Side-chain recognition between a minibinder and a PTS subunit IIA

The target was subunit IIA of a PTS sugar transporter from Rhodococcus, or possibly one domain of that protein.

Target sequence: MSTFQIPLCVVPDLVFINPEATHRTTLLTQLATRAHTLGYVHDTYSDALLAREEQFPTGVPSATPAAIPHADPSLVKKPGLGVALLPEPLTFEKMGAPGQHVDVHLVLLLLVTEPDDQAAVLARVVGMLQRDNLIEELRSRRDAHAVAQTIQLFLT

Starting binder, 75 residues: MKNKSNVKLLVKFVLLLKRRATDEKEARRIFEEFQKKLKEEDDGDPSTAKVFMDVLKYAFDEHIERLRKKKKKKQ

Predicted complex (target, then binder):
């Protein structure tokens, strides 16, 4: 029984380096649309993701500020992790403190299929966000596959 | 890594909620116990402690919503 070891597989085709989005809504739609095209989520996922971020914002003001958007696991067909590494920061509201803001260069889309596993996956990701130099290490990578591999390593 | 114990506490919290918190009263008892445990682990960076406390609360609120959905489904 694997109660602490939830596989979290970074999906290289869901890694966006320097996407052109200038607002969180546009970025989240872009991530969700790609996830749907790749068969990771149901067709209603994009609207659900946007609504959930408004209701339960996911910005984390850690050593590497990031957002960790996710929606109801019932809308996820396959588990995975999507990544957006931004050239300019986007503003998200803080997790647990809506109305307060955090500017992030990193957005991590959590695709979790089991409701009971979502908080444990979140804990692992938040732990990674406490690393010193995470954003610099990711920005030094040559392509999306290298970024995916690096994040996968840091979550293992 | 300085926050490995905090991650372990969060994971243990989620597992305990799953196994034991079949109603909101029990979920709150477990939540308050783990808030205390996280506070006892915090002997360094206050901003890191706040992040983990906020994540603990986020996980608790999600579990409460699940319990309320289960109750509605049975009706």
């Amino acid at each position: 029984m694997s109660t602490f070891q939830i596989p979290l597989c970074v999906v290289p085709d869901l890694v966006f380096i320097n996407p052109e989005a200038t607002h969180r809504t546009t970025l989240l739609t872009q991530l969700a649309t790609r996830a749907h095209t790749l068969g990771y989520v149901h067709d209603t996922y994009s609207d659900a993701l946007l609504a959930r971020e408004e209701q339960f914002p996911t910005g984390v003001p850690s050593a590497t500020p990031a957002a960790i958007p996710h929606a109801d696991p019932s809308l996820v067909k396959k588990p995975g992790l999507g990544v957006a590494l931004l050239p300019e920061p986007l503003t998200f509201e803080k997790m647990g403190a809506p109305g307060q803001h955090v500017d992030v260069h990193l957005v991590l889309l959590l695709l979790v299929t089991e409701p009971d596993d979502q908080a444990a996956v979140l804990a692992r990701v938040v732990g990674m966000l406490q690393r010193d130099n995470l954003i610099e290490e990711l920005r030094s990578r040559r392509d999306a596959h290298a970024v995916a591999q690096t994040i996968q390593l840091f979550l293992t | 890594m300085k926050n490995k114990s905090n991650v372990k506490l969060l994971v243990k919290f989620v597992l305990l909620l799953k196994r034991r918190a079949t109603d909101e009263k029990e979920a709150r008892r477990i939540f308050e116990e783990f808030q205390k445990k996280l506070k006892e682990e915090d002997d360094g960076d206050p901003s890191t402690a706040k992040v983990f406390m906020d994540v603990l609360k986020y996980a608790f609120d999600e579990h409460i919503e699940r319990l309320r959905k289960k109750k509605k489904k049975k009706q």

The site combined a helical stretch of the target, from Pro115 to Gln130, with Arg52 and loops carrying Phe56, Pro61, His70 and Met95. The binder met it with two helices. Its first helix laid Val7, Leu10 and Val14 against the target's helical stretch, while its third reached from there across the loops with Phe52, Val55, Tyr58 and Glu62.

All structures and binding outcomes here were predicted by computation, and none was measured in an assay. Every edit was made in the binder, and each mutant was built on and compared with the incumbent, the best design up to that point.

With leucine 15 to methionine and lysine 69 to glutamate, predicted affinity stayed about where it was. Position 15, in the first helix, had no stable partner before or after, and Glu69 only grazed the target's Gln55. Elsewhere, the binder's Arg66 approached the like-charged target Arg52, and its Val55 lost the target's Leu122. Neither edit was kept.

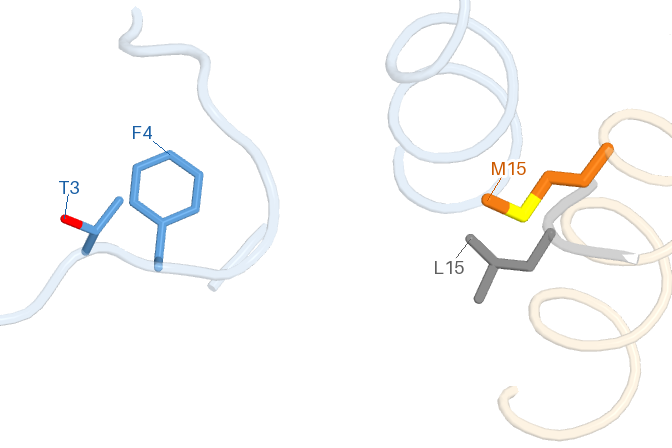
Leucine 15 to methionine near target Thr3 and Phe4, with the old side chain gray, the new one orange and target residues blue. Dashes in these pictures mark polar contacts in a single prediction; the text follows the consensus of the predictions, so the two can differ.

The mutant with leucine 10 to isoleucine and tyrosine 58 to aspartate was expected to bind about as well as the incumbent. Ile10 added the target's Ala119 to its contact with Ala123. Asp58 gave up the ring's packing on target Phe56, His70 and Leu122, but still touched Met95, kept the hydrogen bond to His70 and formed a salt bridge with Arg52. The new contacts may have offset the lost ones. The incumbent stayed.

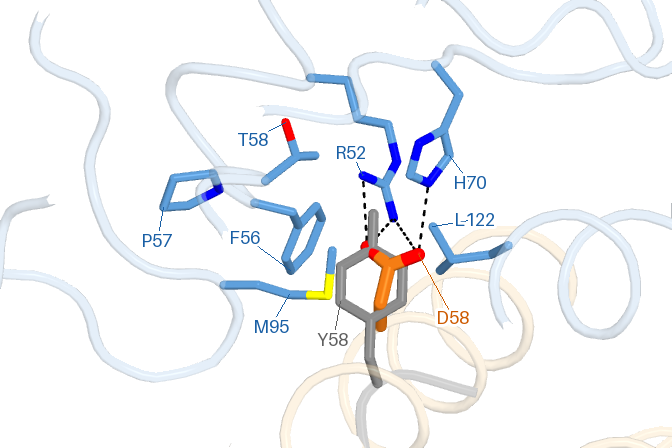
Tyrosine 58 to aspartate among target Arg52, Phe56, His70, Met95 and Leu122.

Changing glutamate 62 to aspartate left the modelled hold on the target neither tighter nor looser. Both acids formed a salt bridge with the target's Arg52, so the pairing apparently tolerated a shorter side chain. Glu62 was retained.

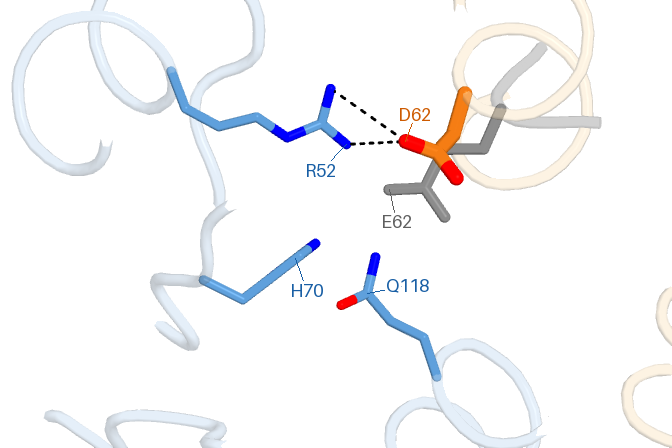
Glutamate 62 to aspartate beside target Arg52, His70 and Gln118.

After phenylalanine 52 to histidine and aspartate 54 to glutamine, predicted binding was weaker. Phe52 had rested on the target's Val126 and Gln130, whereas Asp54 had only brushed Met95. The mutant could not be placed reliably on the target, so its contacts were unknown. A more polar ring against valine was a plausible cost, but either edit could have been responsible, and both were dropped.

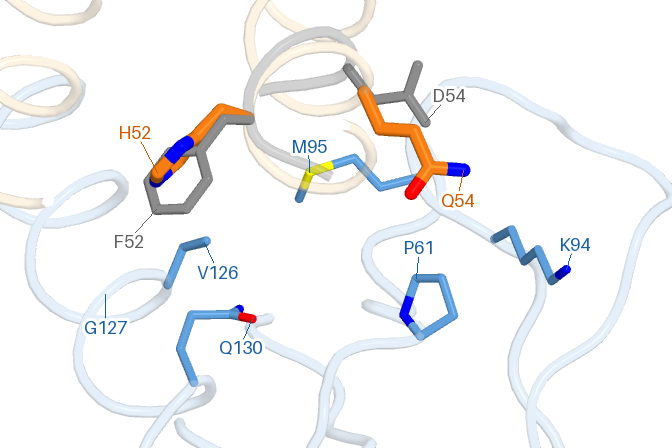
Phenylalanine 52 to histidine and aspartate 54 to glutamine, with target Pro61, Met95, Val126 and Gln130.

For lysine 18 to arginine with glutamate 65 to alanine, the computed binding outlook was positive. Lys18 had scarcely reached the target's Asp116. Arg18, with its broad guanidinium group, formed a salt bridge to it and packed on Pro115, while Ala65 kept the contact with target Phe56. The binder's Leu15 and Arg19 also engaged Asp116, and its Lys2 paired with target Asp132. Better charge pairing probably helped, although the edits were not tested separately. This mutant became the incumbent.

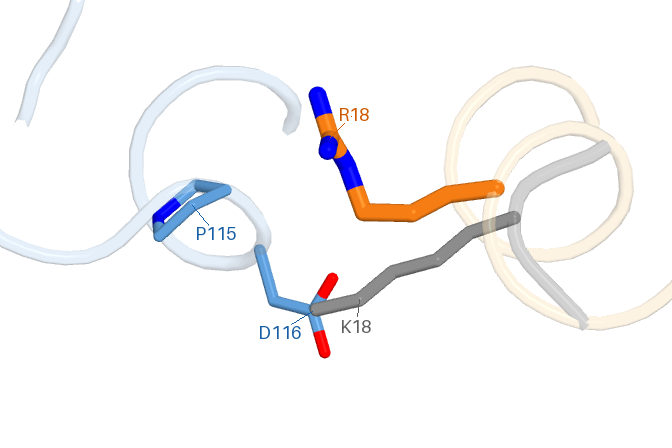
Lysine 18 to arginine beside target Pro115 and Asp116, with the old binder laid onto the new pose.

Valine 7 to isoleucine with leucine 15 to glutamine was predicted to be neutral for binding. Ile7 stayed on the target's Ala123 and exchanged Arg124 for Phe4, while Gln15 let go of Asp116. The salt bridges from the binder's Lys2 and Arg19 also disappeared, as did its Asn3 contact with target Gln130. The contacts did not explain why these losses cost so little. The edits were set aside.

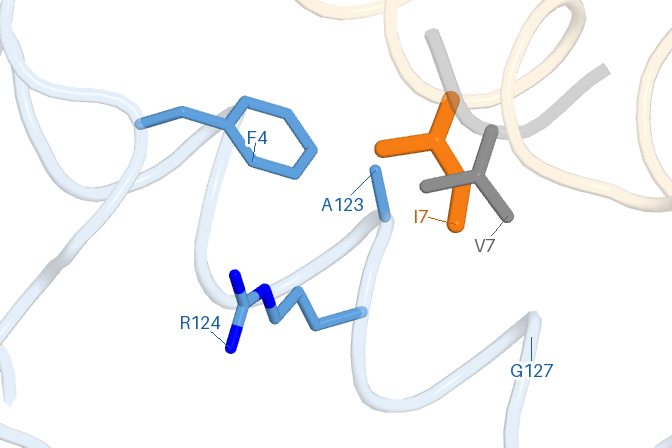
Valine 7 to isoleucine near target Phe4, Ala123 and Arg124.

With phenylalanine 52 to lysine and aspartate 54 to phenylalanine, predicted affinity fell sharply, and no trustworthy pose emerged. Lysine would have put a charge where the ring had covered the target's Val126. Both mutants that removed Phe52 had now fared poorly, suggesting a need for its nonpolar surface, but both had also altered position 54. The incumbent stood.

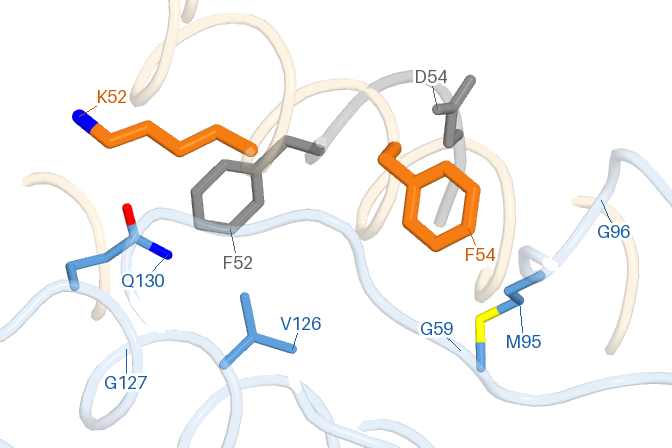
Phenylalanine 52 to lysine and aspartate 54 to phenylalanine, with target Met95, Gly96, Val126 and Gln130.

The aspartate 54 to leucine mutant was expected to bind more tightly than the incumbent. Aspartate had only skimmed the target's Met95 and Gly96, whereas leucine packed on Pro61. The binder's Val51 also gained target Gln130, and its Tyr58 lost Leu122. The gain belonged to this single edit, probably because a hydrocarbon side chain suited the proline ring and nearby nonpolar loops better than a carboxylate did. Leu54 was carried forward.

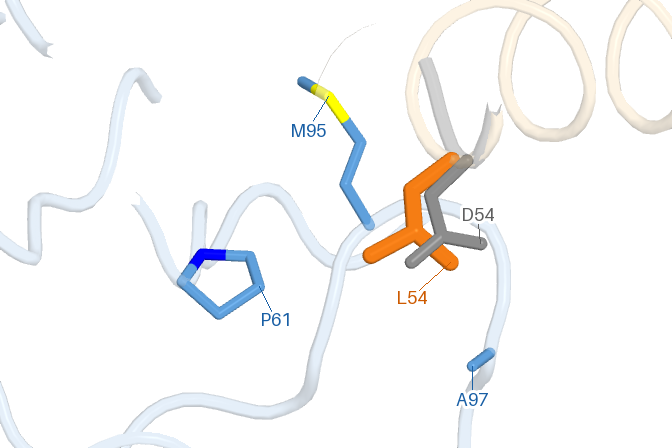
Aspartate 54 to leucine beside target Pro61, Met95 and Ala97.

Changing valine 55 to leucine loosened the modelled hold. Valine had sat among the target's Met95, Leu122 and Val126, and leucine, though larger, missed Leu122. Its neighbors shifted too: the binder's Tyr58 traded its hydrogen bond to target His70 for one to the backbone of Phe56, and its Lys57 left target Gly96. New contacts from the binder's Thr48 and Phe52 did not make up the difference. Shape seemed to matter as well as hydrophobicity, and valine stayed.

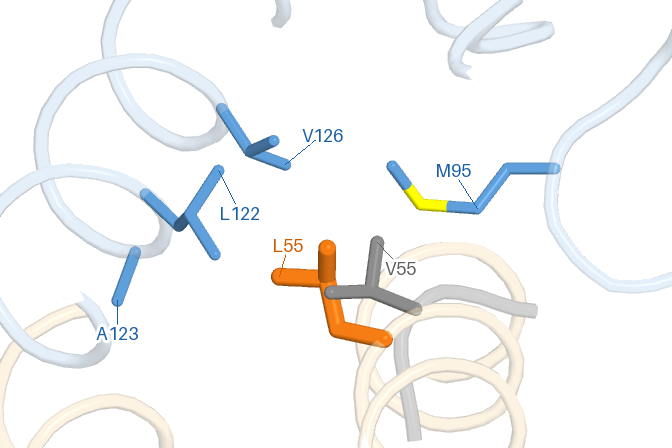
Valine 55 to leucine among target Met95, Leu122, Ala123 and Val126.

After valine 7 to glutamate and threonine 48 to valine, predicted binding was stronger. Glu7 preserved the packing on the target's Ala123 and Arg124 and added a salt bridge to the arginine. Val48 lay on target Gln130, as threonine had. The binder's Asn3 gained a hydrogen bond to the backbone of target Gly127, while its Leu15 and Val51 lost contacts. The salt bridge was an attractive explanation, though not an isolated one. Both edits passed into the new incumbent.

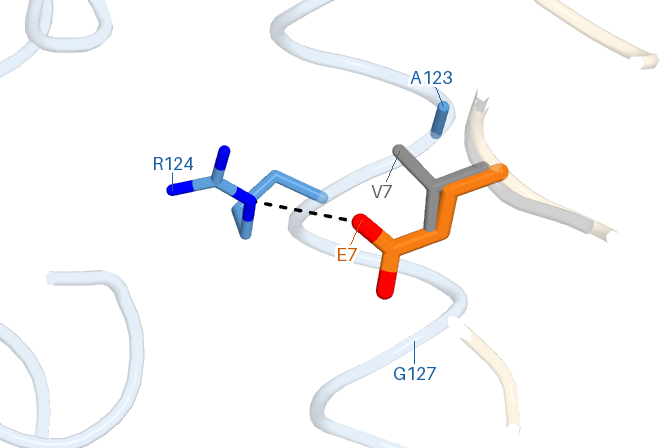
Valine 7 to glutamate beside target Ala123, Arg124 and Gly127.

For lysine 50 to glutamate, the computed outlook was neutral. This third-helix position made no lasting contact with the target in either form, which probably explained why reversing its charge mattered so little. The edit was not kept.

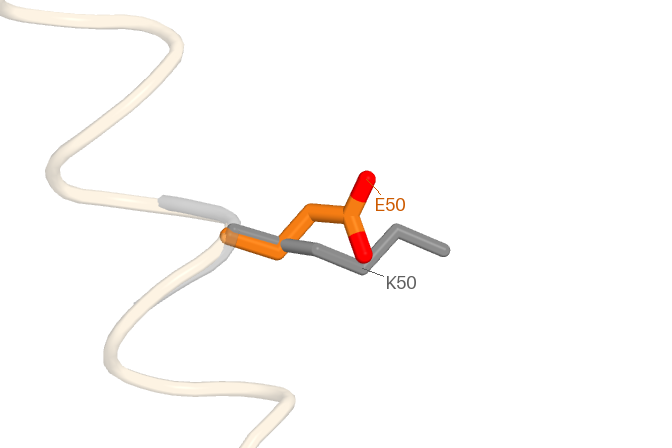
Lysine 50 to glutamate, with no target residue close enough to be drawn.

Valine 55 to leucine with aspartate 61 to asparagine was predicted to be unfavorable for binding. Leu55 again missed the target's Leu122, while the binder's Phe52 picked up target Ala123. Position 61 only grazed the target's Phe56 and Gly96, whether acid or amide. The leucine, already costly alone, was the likelier cause, and the incumbent remained.

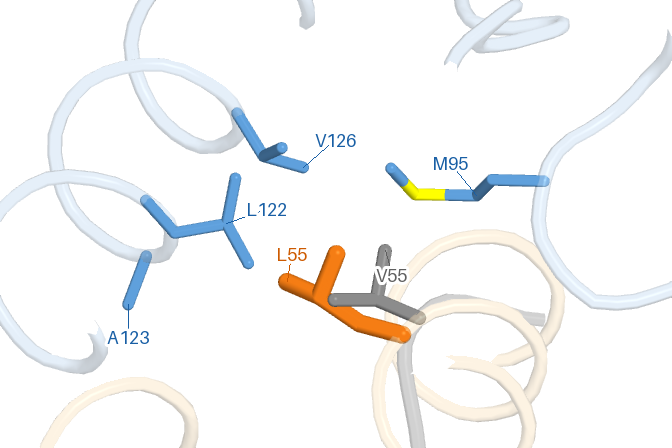
Valine 55 to leucine with target Met95, Leu122, Ala123 and Val126.

With valine 14 to methionine and valine 55 to leucine, predicted affinity was essentially unchanged. Leu55 still lacked the target's Leu122, but the long, flexible Met14 reached that residue from the first helix while keeping Ala119. The binder's Glu7 lost its packing on target Arg124. Methionine may have covered the surface that leucine left open, but a tie did not displace the incumbent.

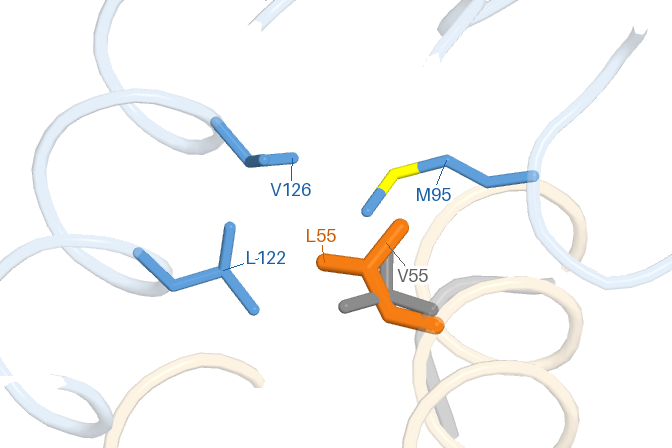
Valine 55 to leucine near target Met95, Leu122 and Val126.

The mutant with glutamate 7 to serine and leucine 54 to isoleucine was expected to bind far less tightly than the incumbent. Short, uncharged Ser7 lost the target's Arg124 and hardly reached Ala123. Ile54 kept target Pro61 and added Met95, though the binder's Lys57 slipped off Gly96 and its Glu62 moved from Phe56 to Arg52. The lost salt bridge was the more obvious damage, but isoleucine's different branching may have contributed. Both edits were discarded.

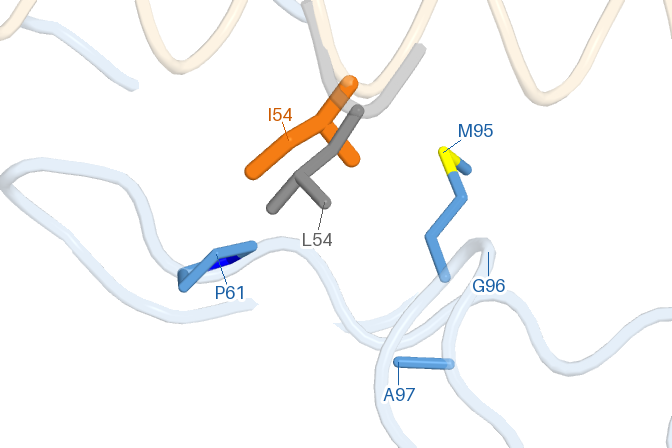
Leucine 54 to isoleucine beside target Pro61, Met95, Gly96 and Ala97.

Changing glutamate 7 to leucine and aspartate 61 to tyrosine made the modelled hold much looser. Leu7 packed on the target's Ala123 but made no contact with Arg124, and the binder's Asn3 lost its hydrogen bond to target Gly127. Tyr61, for all its size, merely brushed the target's Phe56 and Gly96. A second large loss without Glu7 strengthened the case for its charge, though again a second edit was present. The incumbent stayed.

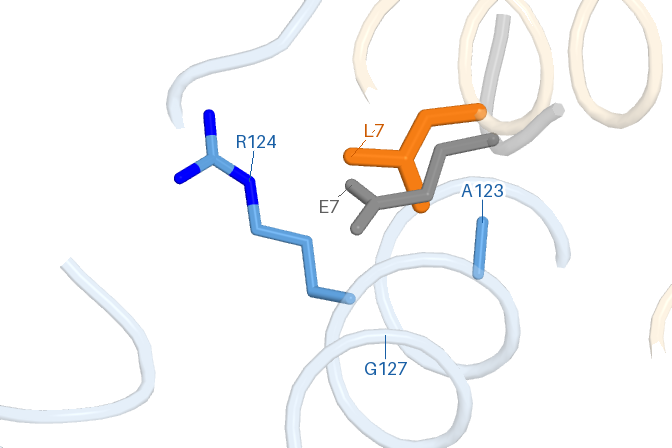
Glutamate 7 to leucine beside target Ala123, Arg124 and Gly127.

After leucine 54 to valine and valine 55 to serine, predicted binding was much weaker. Val54 touched the target's Met95 instead of Pro61. Ser55 lost Leu122 and made only glancing contact with Met95 and Val126. The binder's Lys57 and Tyr58 also lost their contact with target Gly96 and hydrogen bond to His70, respectively. Shrinking two adjacent side chains, and making one polar, probably left this hydrophobic patch underfilled. Neither edit was adopted.

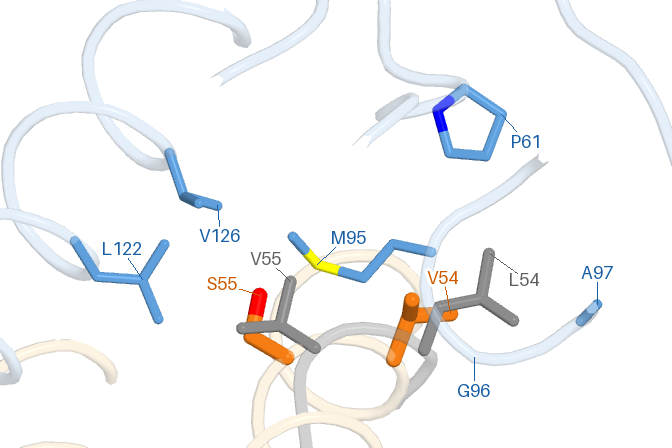
Leucine 54 to valine and valine 55 to serine among target Pro61, Met95, Leu122 and Val126.

For valine 55 to leucine alone, now on the incumbent carrying Glu7 and Val48, the computed outlook was negative. Contact with the target's Leu122 was again lost, as was Glu7's packing on Arg124, despite new contacts from the binder's Phe52 and Tyr58. Because the same edit had been neutral alongside Met14, this result supported the idea that methionine had compensated for it. Val55 was retained.

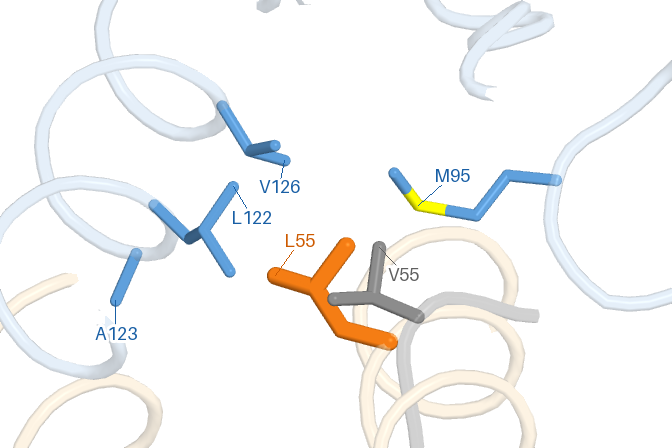
Valine 55 to leucine surrounded by target Met95, Leu122, Ala123 and Val126.

Valine 48 to arginine with leucine 54 to proline was predicted to be unfavorable for binding. Arg48 left the target's Gln130, which the binder's Val51 took up, and found no stable partner. Pro54 lost target Pro61 and only skimmed Met95 and Gly96. Proline also lacks the backbone hydrogen that a helix uses for bonding, so it may have strained the third helix. Both edits were dropped.

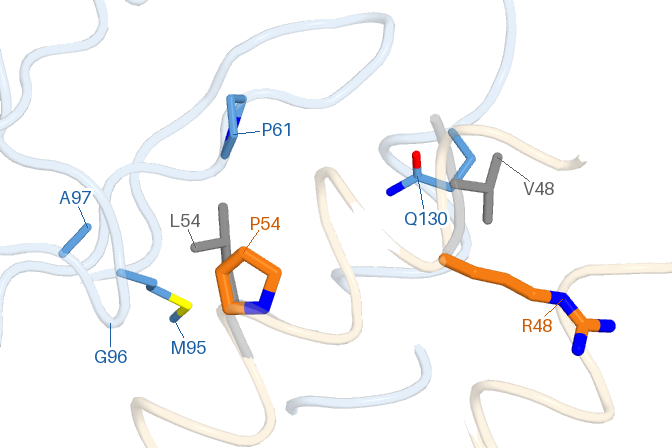
Valine 48 to arginine and leucine 54 to proline, with target Pro61, Met95, Gly96 and Gln130.

The best design overall carried valine 7 to glutamate, lysine 18 to arginine, threonine 48 to valine, aspartate 54 to leucine and glutamate 65 to alanine. It was predicted to bind far better than the starting binder, and its interface was modelled with confidence.

Final sequence: MKNKSNEKLLVKFVLLLRRRATDEKEARRIFEEFQKKLKEEDDGDPSVAKVFMLVLKYAFDEHIARLRKKKKKKQ

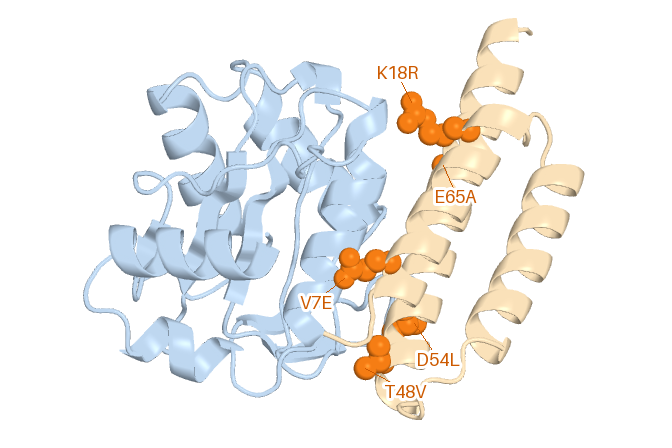
The whole final complex, with the target pale blue, the binder pale orange and the side chains that differ from the start as orange spheres.

The predictions favored a nonpolar center with complementary charges at its edges. On the binder's third helix, the clearest preferences were leucine at 54, against the target's Pro61, and valine at 55, among its Met95, Leu122 and Val126. Phenylalanine at 52 also appeared important for covering target Val126. On the first helix, glutamate at 7 and arginine at 18 matched the target's Arg124 and Asp116, although each arrived with a second edit, valine at 48 and alanine at 65 respectively. Between them, hydrophobic residues at 10, 11 and 14 covered the target's alanines. At 58, both tyrosine and aspartate could hydrogen-bond to target His70, while 62 accepted either acid and 50 either charge.

The predictions argued against leucine at 55 unless another residue covered the target's Leu122. With less certainty, since these edits came in pairs, they also disfavored polar residues at 52 or 55, shorter side chains or proline at 54, and removing the acid at 7 that paired with the target's Arg124.